# Side-chain replacements in a minibinder against a clostridial phage head-tail adapter protein

The target was a phage head-tail adapter protein from Clostridium, with the sequence: MNMILESFKKDLITYTIADGYFDREKGEYIKSEKKEITFKGAILPLSEKDLKYLEEGSYSLDDVKLYTNISLQNNSYVTDIVEKKHYKIYGVREYNIIDSTFKRYYMKRVEKIND

The starting design was a helical minibinder of 92 residues: QQEEEEEEERLLLEAFEIALKFEDDEDKQLSAAAKFLKSQGVDPEEIFYYLVFLLQLFDYVKEGRSFFSHLPPSSPFGQYYEEQVKKKKAKQ

Predicted starting complex, target first:
């Protein structure tokens, strides 16, 4: 329970896709299904250092970064439920600190989630 | 709650001071801060958010930005932070 750090803790959603498969007993294809995973993280604006780290032409000044300790795949989506904002991951940096799960993701805002 | 907030501020300030010794070496800054926080008994999940906050402070200090929304200038940490911003601007 801390006031300083609480503003950085957001409840977020990411999405995974269960691959489609052929069900031999039914003789039919079962299409892929999207699953939601809730996680915590911090979404922050890009700094000048981030802009130097990212390749020119690969970012917008309206892009954001996400810090989280879970693994997210490139091109996956993240939703901020409270703000009703959707993002798509396009970059990652990993830190070699305590447990190797500390990661910074670079994201661009999108209007909706695509499969 | 009040004591937890004061302890949080103390831990952030000490971690920030330690990390500042590793100017522009983000990996060393985070490692030193995390090692200190671990030595203070901070849970690994909470260390994560301390480190995120410190990363924001490092960026804002370099950019010469105030952080009053989270570090009021009336607080000891807020005053120390503003001194670091002033020192950084003077070197630029």
């Amino acid at each position: 329970m801390n006031m300083i750090l609480e503003s950085f803790k957001k409840d977020l959603i990411t999405y995974t896709i269960a691959d489609g498969y052929f069900d031999r007993e039914k003789g039919e294809y079962i299409k892929s299904e999207k699953k939601e995973i809730t996680f915590k993280g911090a979404i922050l604006p890009l700094s000048e250092k981030d802009l130097k780290y990212l390749e020119e032409g690969s970012y917008s000044l309206d892009d954001v970064k996400l810090y989280t300790n879970i693994s997210l795949q490139n091109n996956s989506y993240v939703t901020d439920i409270v703000e009703k904002k959707h993002y798509k991951i396009y970059g990652v940096r990993e830190y070699n600190i305590i447990d190797s799960t500390f990661k910074r993701y670079y994201m661009k805002r999108v209007e909706k989630i695509n499969d | 709650q009040q004591e937890e907030e004061e302890e949080e501020e103390r831990l952030l300030l000490e971690a920030f001071e330690i990390a500042l010794k590793f100017e522009d070496d983000e990996d060393k800054q985070l490692s030193a801060a995390a090692k200190f926080l671990k030595s203070q008994g901070v849970d690994p999940e909470e260390i994560f958010y301390y480190l995120v906050f410190l990363l924001q402070l490092f960026d804002y200090v370099k950019e010469g930005r105030s952080f009053f929304s989270h570090l009021p200038p009336s607080s000891p940490f807020g005053q120390y932070y503003e001194e670091q911003v002033k020192k950084k601007k003077a070197k630029q």

In the starting model, binder helix 3 lay across a hydrophobic patch formed by target F8, L44, Y67 and F102. Helix 1 covered target M3, I4 and L5, helix 2 met target Y95 and I97, and acidic binder residues paired with surrounding lysines and arginines. All structures and binding outcomes described here were computed, and none was measured. The starting design served as the first running best.

## The polar rim and helix 3

Versus the running best, E5Q/R65S/S66F was predicted to bind about equally well and was not kept. Binder Q5 rested on target M3 as the glutamate had, suggesting that this contact needed no charge. Loop positions 65 and 66 had no stable target partner before or after.

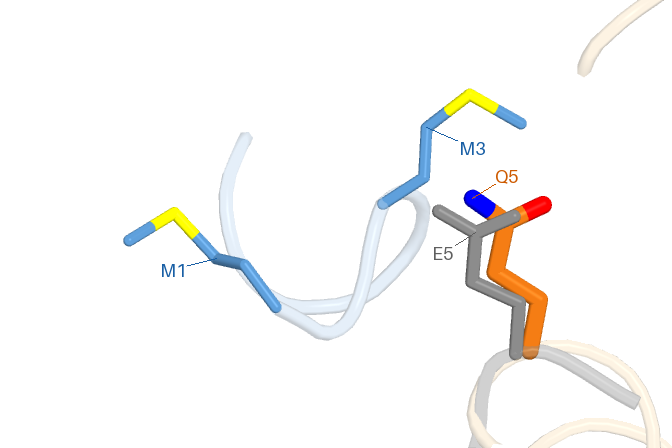
E5Q near target M1 and M3, with the old side chain in gray, the new one in orange and target residues in blue. Here and below, any dashes link polar atoms that lie close in one sampled model; a bond that most other predictions lack is treated as absent in the text.

The predicted effect of S31K/L55V/R65S on affinity was strongly detrimental. Binder L55 had lain against target Y67 and F102, and S31 had grazed target N96 and I97, but the variant could not be placed reliably. A long lysine may have fitted poorly beside that target loop, although no replacement was isolated.

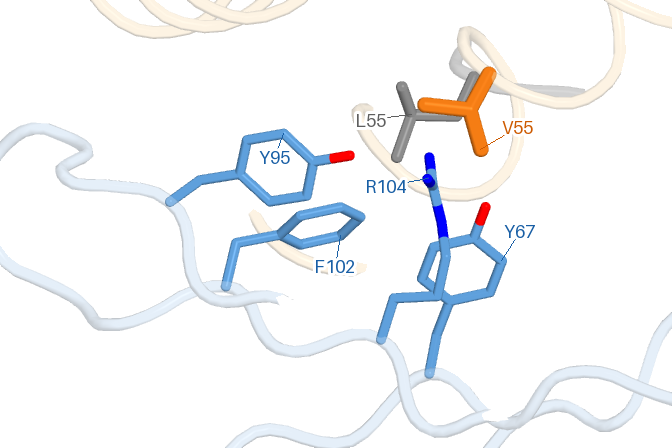
L55V with target Y67, Y95, F102 and R104.

Judged against the running best, E26Q/E46V/Y50F/E63D conferred little change in modelled binding and was set aside. Binder position 26 lost its salt bridges to target K49, R93 and R104, while binder E45 took over from E46 in pairing with target K9. F50 contacted target M1 instead of L5, and D63 retained the hydrogen bond to the target E48 backbone. The salt bridges at position 26 therefore seemed dispensable.

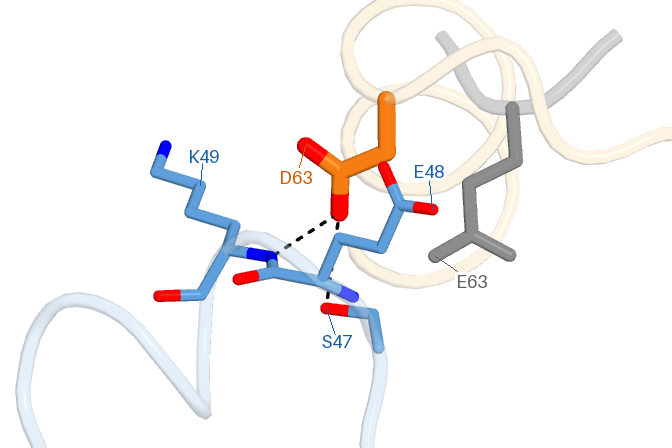
E63D beside target S47, E48 and K49.

E8L/Y50E/L51K/D59Q came out far worse than the running best in the calculation, and no dependable pose emerged. Charges had replaced binder Y50, which touched target L5, and L51, which touched target I97 and F102. The salt bridge from binder D59 to target K65 was also no longer possible. Either burying charge or losing that pairing could have been costly.

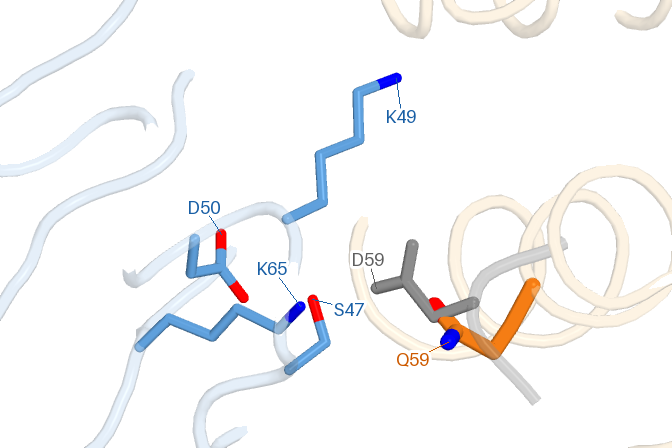
D59Q, superimposed on the earlier design's pose, with target S47, K49, D50 and K65.

Introducing E26I/L30V/S31M/L51V sharply lowered predicted affinity and left the binding mode uncertain. Binder L30 had reached target Y95 and I97, and L51 had reached target I97 and F102. Valine is shorter than leucine and less favorable in a helix, so it may have filled these sites poorly, though the accompanying replacements could also have contributed.

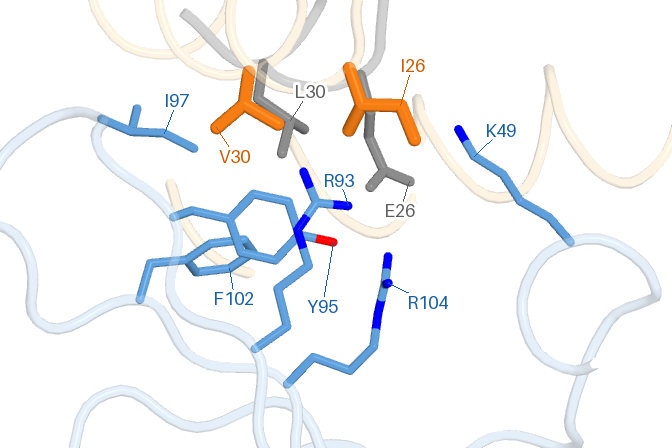
E26I/L30V, superimposed on the earlier design's pose, with target K49, R93, Y95, I97, F102 and R104.

Following L12F/D27F/Y49M/D59Q, the modelled complex showed severely impaired binding, with no trustworthy arrangement. Binder L12 had fitted against target I4 and L5, where phenylalanine may have been too bulky, and Y49 had lain along target K9. The charge facing target K65 was again removed.

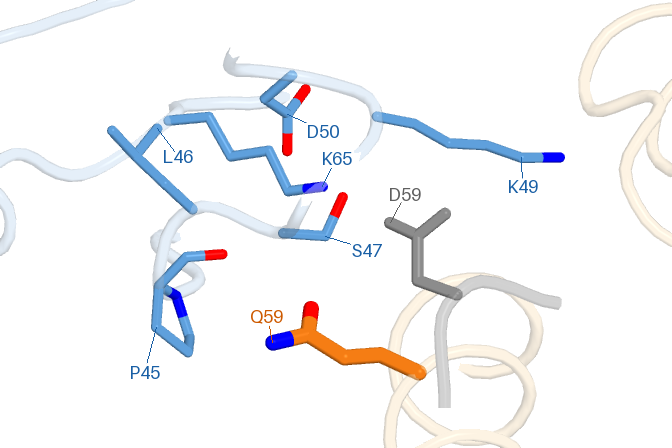
D59Q among target P45, L46, S47, K49, D50 and K65.

Versus the running best, E5N/L55W/D59H/E63F was predicted to bind far worse. Its position on the target was unresolved, so only the old contacts offered clues. Tryptophan at binder position 55 may have crowded target Y67 and F102, while histidine and phenylalanine replaced acids that had hydrogen-bonded to target S47 and the E48 backbone.

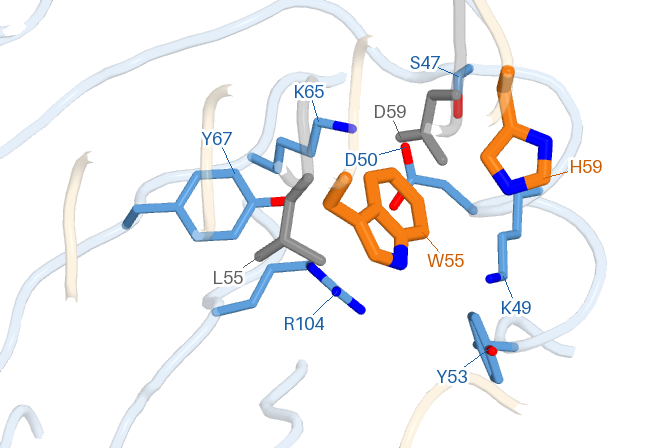
L55W/D59H with target S47, K49, D50, Y53, K65, Y67 and R104.

## The surface around target F8

The expected effect of E9I/D27S/V52M on affinity was detrimental. Binder M52 kept the valine's contacts with target F8 and Y67 and extended to L44 and F102, and I9 still met target I4. However, binder L12 left target L5, and E26 disengaged from target R93 and R104. A larger central side chain may have disturbed the fit at the edges.

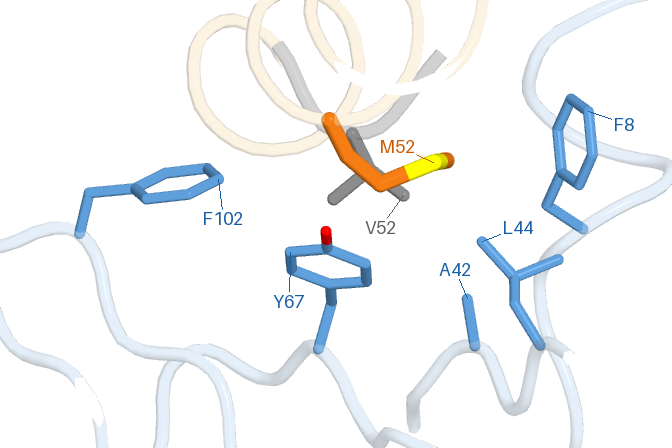
V52M with target F8, A42, L44, Y67 and F102.

Judged against the running best, L13F/H70N/V85A conferred essentially no change in predicted binding and was not adopted. Binder H70 had hydrogen-bonded to target S7 and touched F8, whereas N70, like positions 13 and 85, made no lasting contact. The histidine appeared expendable, unless a new hydrogen bond from binder D27 to the target N96 backbone compensated.

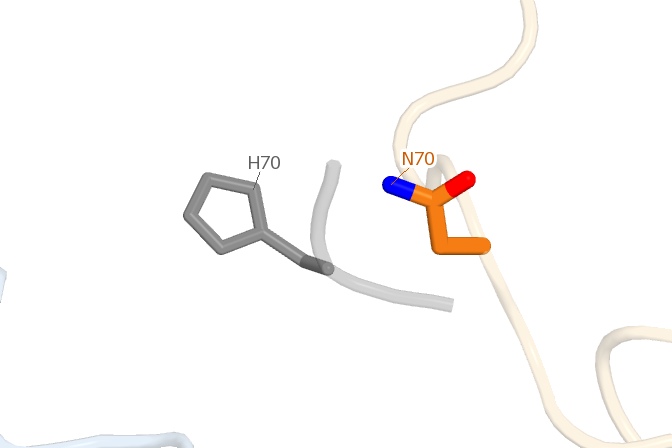
H70N, with the old binder superimposed on the new pose and no target residue near enough to draw.

E8Q/Y49W/L55V/V85A came out better in the calculation and became the running best. Binder Y49 had contacted only target K9, whereas W49 spread over target F8, K9, K40 and G41. V55 preserved the packing against target Y67 and F102, and Q8 hydrogen-bonded to target N2 in place of the I4 backbone. The broad indole ring was a plausible source of the gain, but its share could not be separated. The result also showed that valine at position 55 could be accommodated.

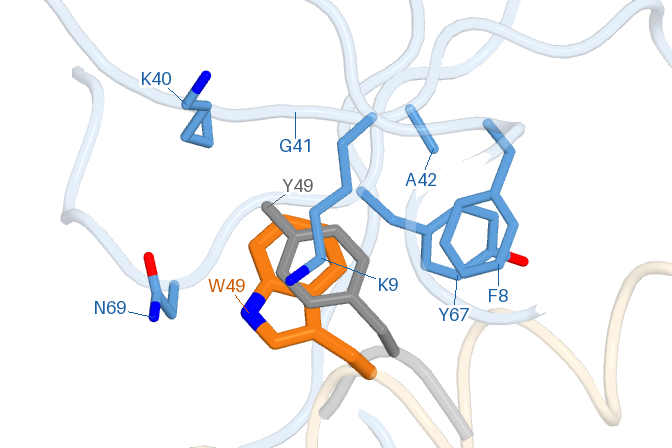
Y49W with target F8, K9, K40, G41, A42, Y67 and N69.

Introducing W49E/F53V/K62D into this new running best lowered its predicted affinity. Binder E49 and D62 formed salt bridges with target K9 and K49, respectively, but position 49 gave up target F8, K40 and G41, and position 53 gave up target I4. Ion pairs, which must compete with water, apparently did not repay the lost packing.

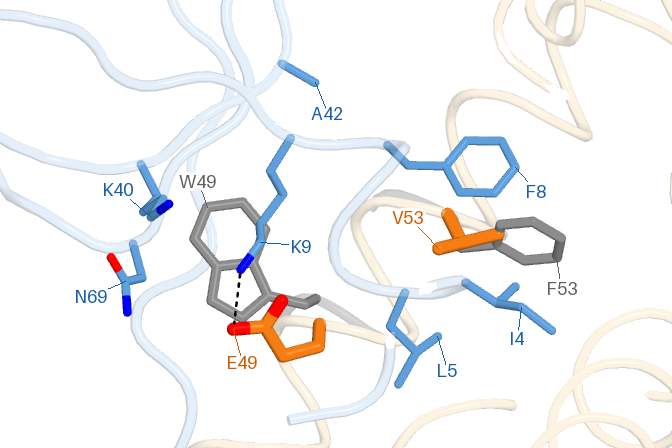
W49E/F53V with target I4, L5, F8, K9, K40, A42 and N69.

## Helix 2 and the region around target Y95

Following E26A/D27N/A34M, the complex showed impaired binding in the model. Binder M34 gained contact with target I97 and S100, and N27 kept the hydrogen bond to the target N96 backbone. Removing both acids, however, eliminated their salt bridges to target K49, R93 and R104, and binder W49 slipped off target F8. Since E26Q had been tolerated, this basic patch may have favored at least one nearby acid.

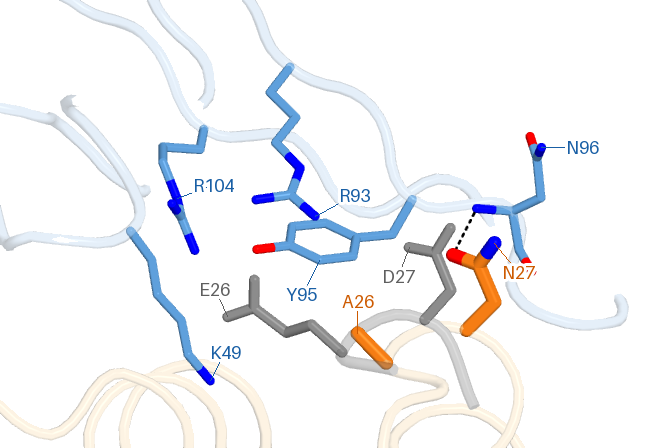
E26A/D27N with target K49, R93, Y95, N96 and R104.

Versus the running best, E26G/L30M/W49F/D59S was predicted to bind far worse, and it found no convincing pose. Glycine may have loosened binder helix 2, where L30 had covered target Y95, I97 and F102. The variant also shrank the ring at position 49 and removed the acid facing target K65, leaving several possible causes.

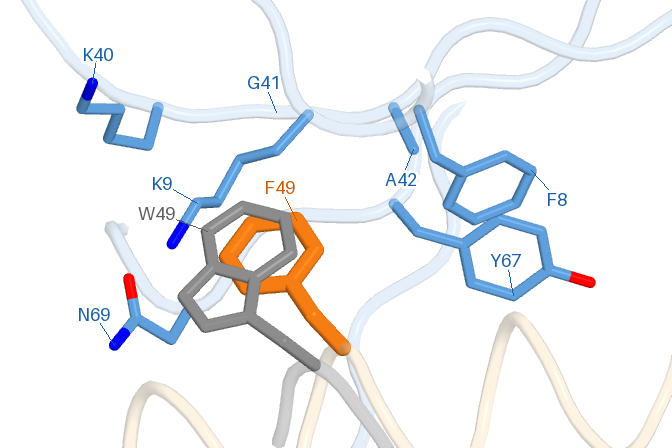
W49F with target F8, K9, K40, G41, A42, Y67 and N69.

## The target's N-terminal segment and the adjoining aromatic patch

The predicted effect of Q1S/F53A/S66F on affinity was beneficial, and this variant became the running best. Binder F53 had touched target I4, L5 and F8, while A53 touched only F8, yet binder F77 and Y80 now reached target I4, and E46 reached target L5. Removing the ring may have let helix 4 close against the target. Binder S1 only brushed target M3 and F66 had no steady partner, though neither could be excluded as a contributor.

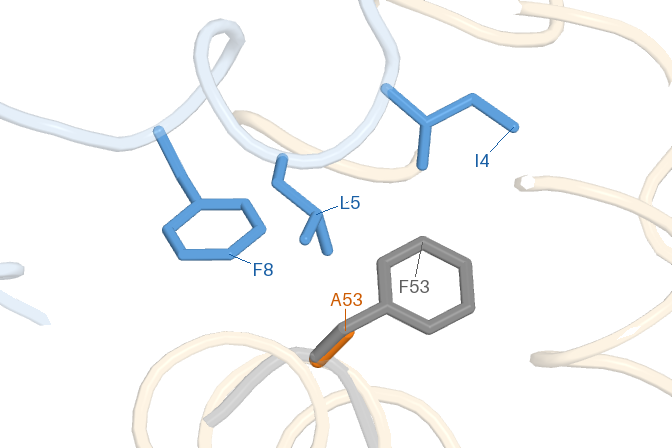
F53A beside target I4, L5 and F8.

Judged against this running best, S31E/W49Y/V55L conferred greatly diminished binding in the prediction. Binder Y49 kept target L5, F8 and K9 but lacked the tryptophan's reach to K40 and G41, while L55 had the same partners as valine. The hydrogen bonds from binder S31 and D27 to the backbone of target I98 and N96 disappeared, so losses on both helices may have added together.

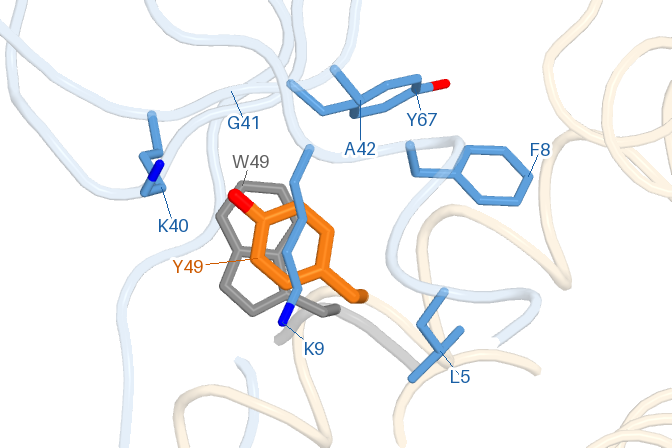
W49Y with target L5, F8, K9, K40, G41, A42 and Y67.

E5Q/K62Y/R65S was computed to be far worse than the running best. Binder position 5 loosened its contact with target M3 and Y80 left target I4, while positions 62 and 65 had no stable partners in either design. These small shifts did not explain so large a loss, particularly as E5Q and R65S had been tolerated in the starting design.

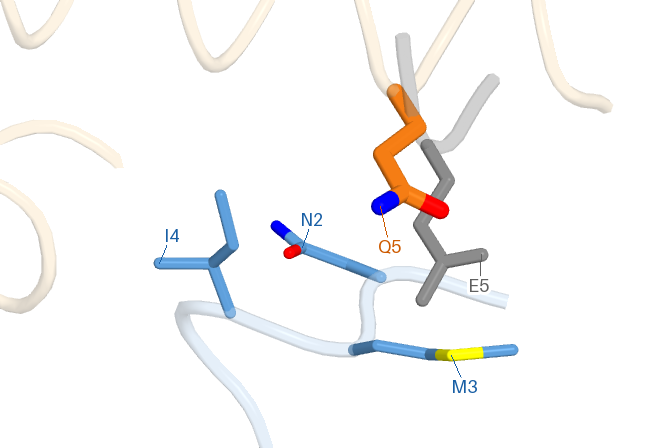
E5Q beside target N2, M3 and I4.

Introducing W49Y/Q56E/L57A/E83Q lowered the expected affinity. Binder Y49 hydrogen-bonded to the target G41 backbone, and E56 paired with target K65 and hydrogen-bonded to Y67. In exchange, position 49 lost target K40 and position 56 lost target F8. New polar bonds again seemed a poor substitute for packing, although L57A might also have weakened the binder's own fold.

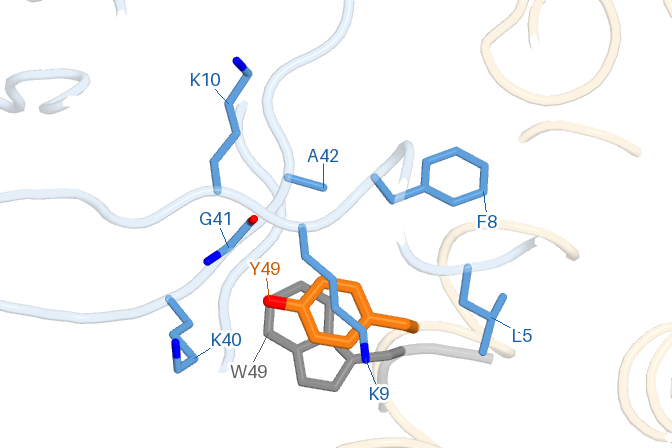
W49Y with target L5, F8, K9, K10, K40, G41 and A42.

Following E26D/V55P/Y81I, the modelled complex showed greatly impaired binding. Binder V55 had sat against target Y67 and F102, whereas proline scarcely reached Y67 and, lacking an amide hydrogen, probably strained helix 3. Binder Y80 and position 81 both lost touch with target I4. New bonds from D26 to target K49 and Y53 did not make up the difference.

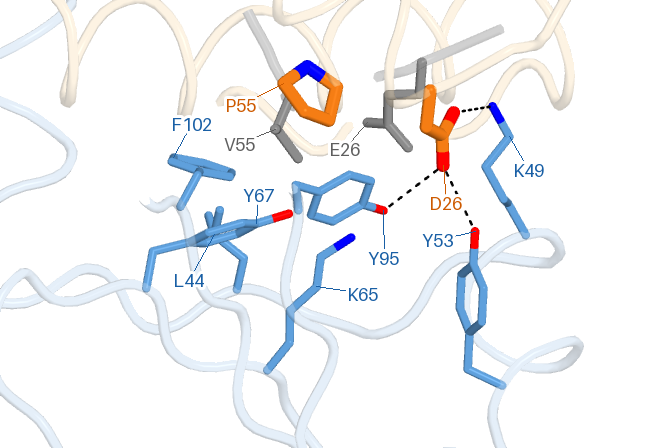
E26D/V55P with target L44, K49, Y53, K65, Y67, Y95 and F102.

Versus the running best, E4N/Q8R/Y50M/K87G was predicted to bind worse. Binder Q8 had hydrogen-bonded to the target I4 backbone and rested on L5, but R8 merely skimmed target N2. Binder position 4 lost target M3, while M50 still met target L5. A looser hold by helix 1 was one likely cause.

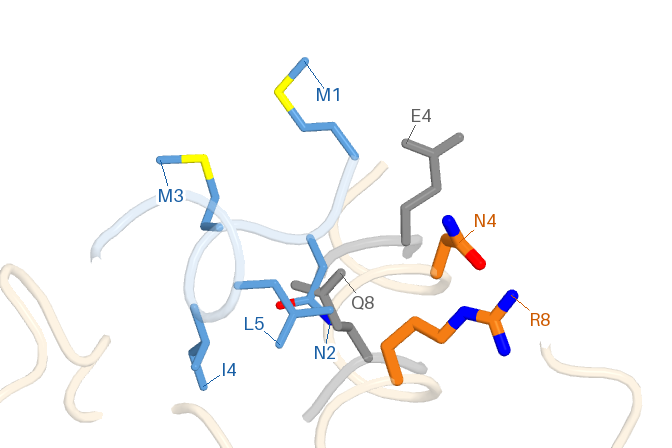
E4N/Q8R beside target M1, N2, M3, I4 and L5.

## The interface as a whole

The best design overall combined E8Q/Y49W/L55V/V85A with Q1S/F53A/S66F and was predicted to bind far better than the start, with a confidently modelled interface. Its sequence was: SQEEEEEQERLLLEAFEIALKFEDDEDKQLSAAAKFLKSQGVDPEEIFWYLVALVQLFDYVKEGRFFFSHLPPSSPFGQYYEEQAKKKKAKQ

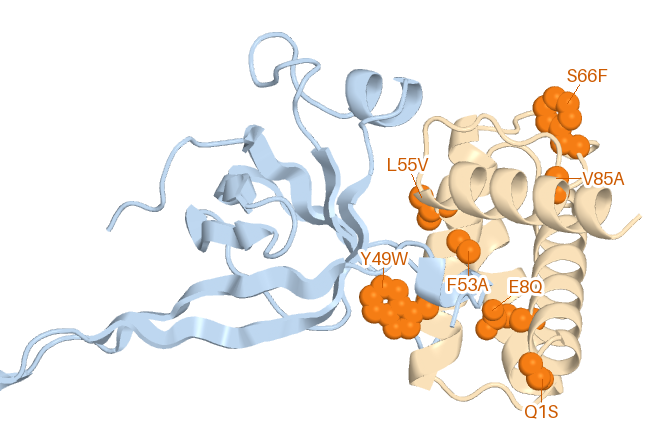
The final complex, with the target in pale blue, the binder in pale orange and side chains that differ from the start as orange spheres.

The predictions favored a closely fitted hydrophobic face on binder helix 3, with F48, L51, V52 and V55 covering the patch formed by target F8, Y67 and F102. Size preferences were local: tryptophan at position 49 spanned the surface from target L5 to K40 and G41, whereas alanine at 53 appeared to leave room for binder F77 and Y80 to meet target I4. Around this core, the preferred design placed L30 against target Y95 and I97, hydrogen-bonded to the target backbone through Q8, D27 and S31, and kept D59 opposite target K65.

Variants fared worse in the predictions when they replaced W49, L30, L51 or D59, enlarged V52, put tryptophan or proline at 55, or removed the acids at 26 and 27 together. Because replacements always came in groups, each of these preferences remained an inference. Overall, the models favored preserving nonpolar packing and backbone hydrogen bonds over trading them for additional salt bridges.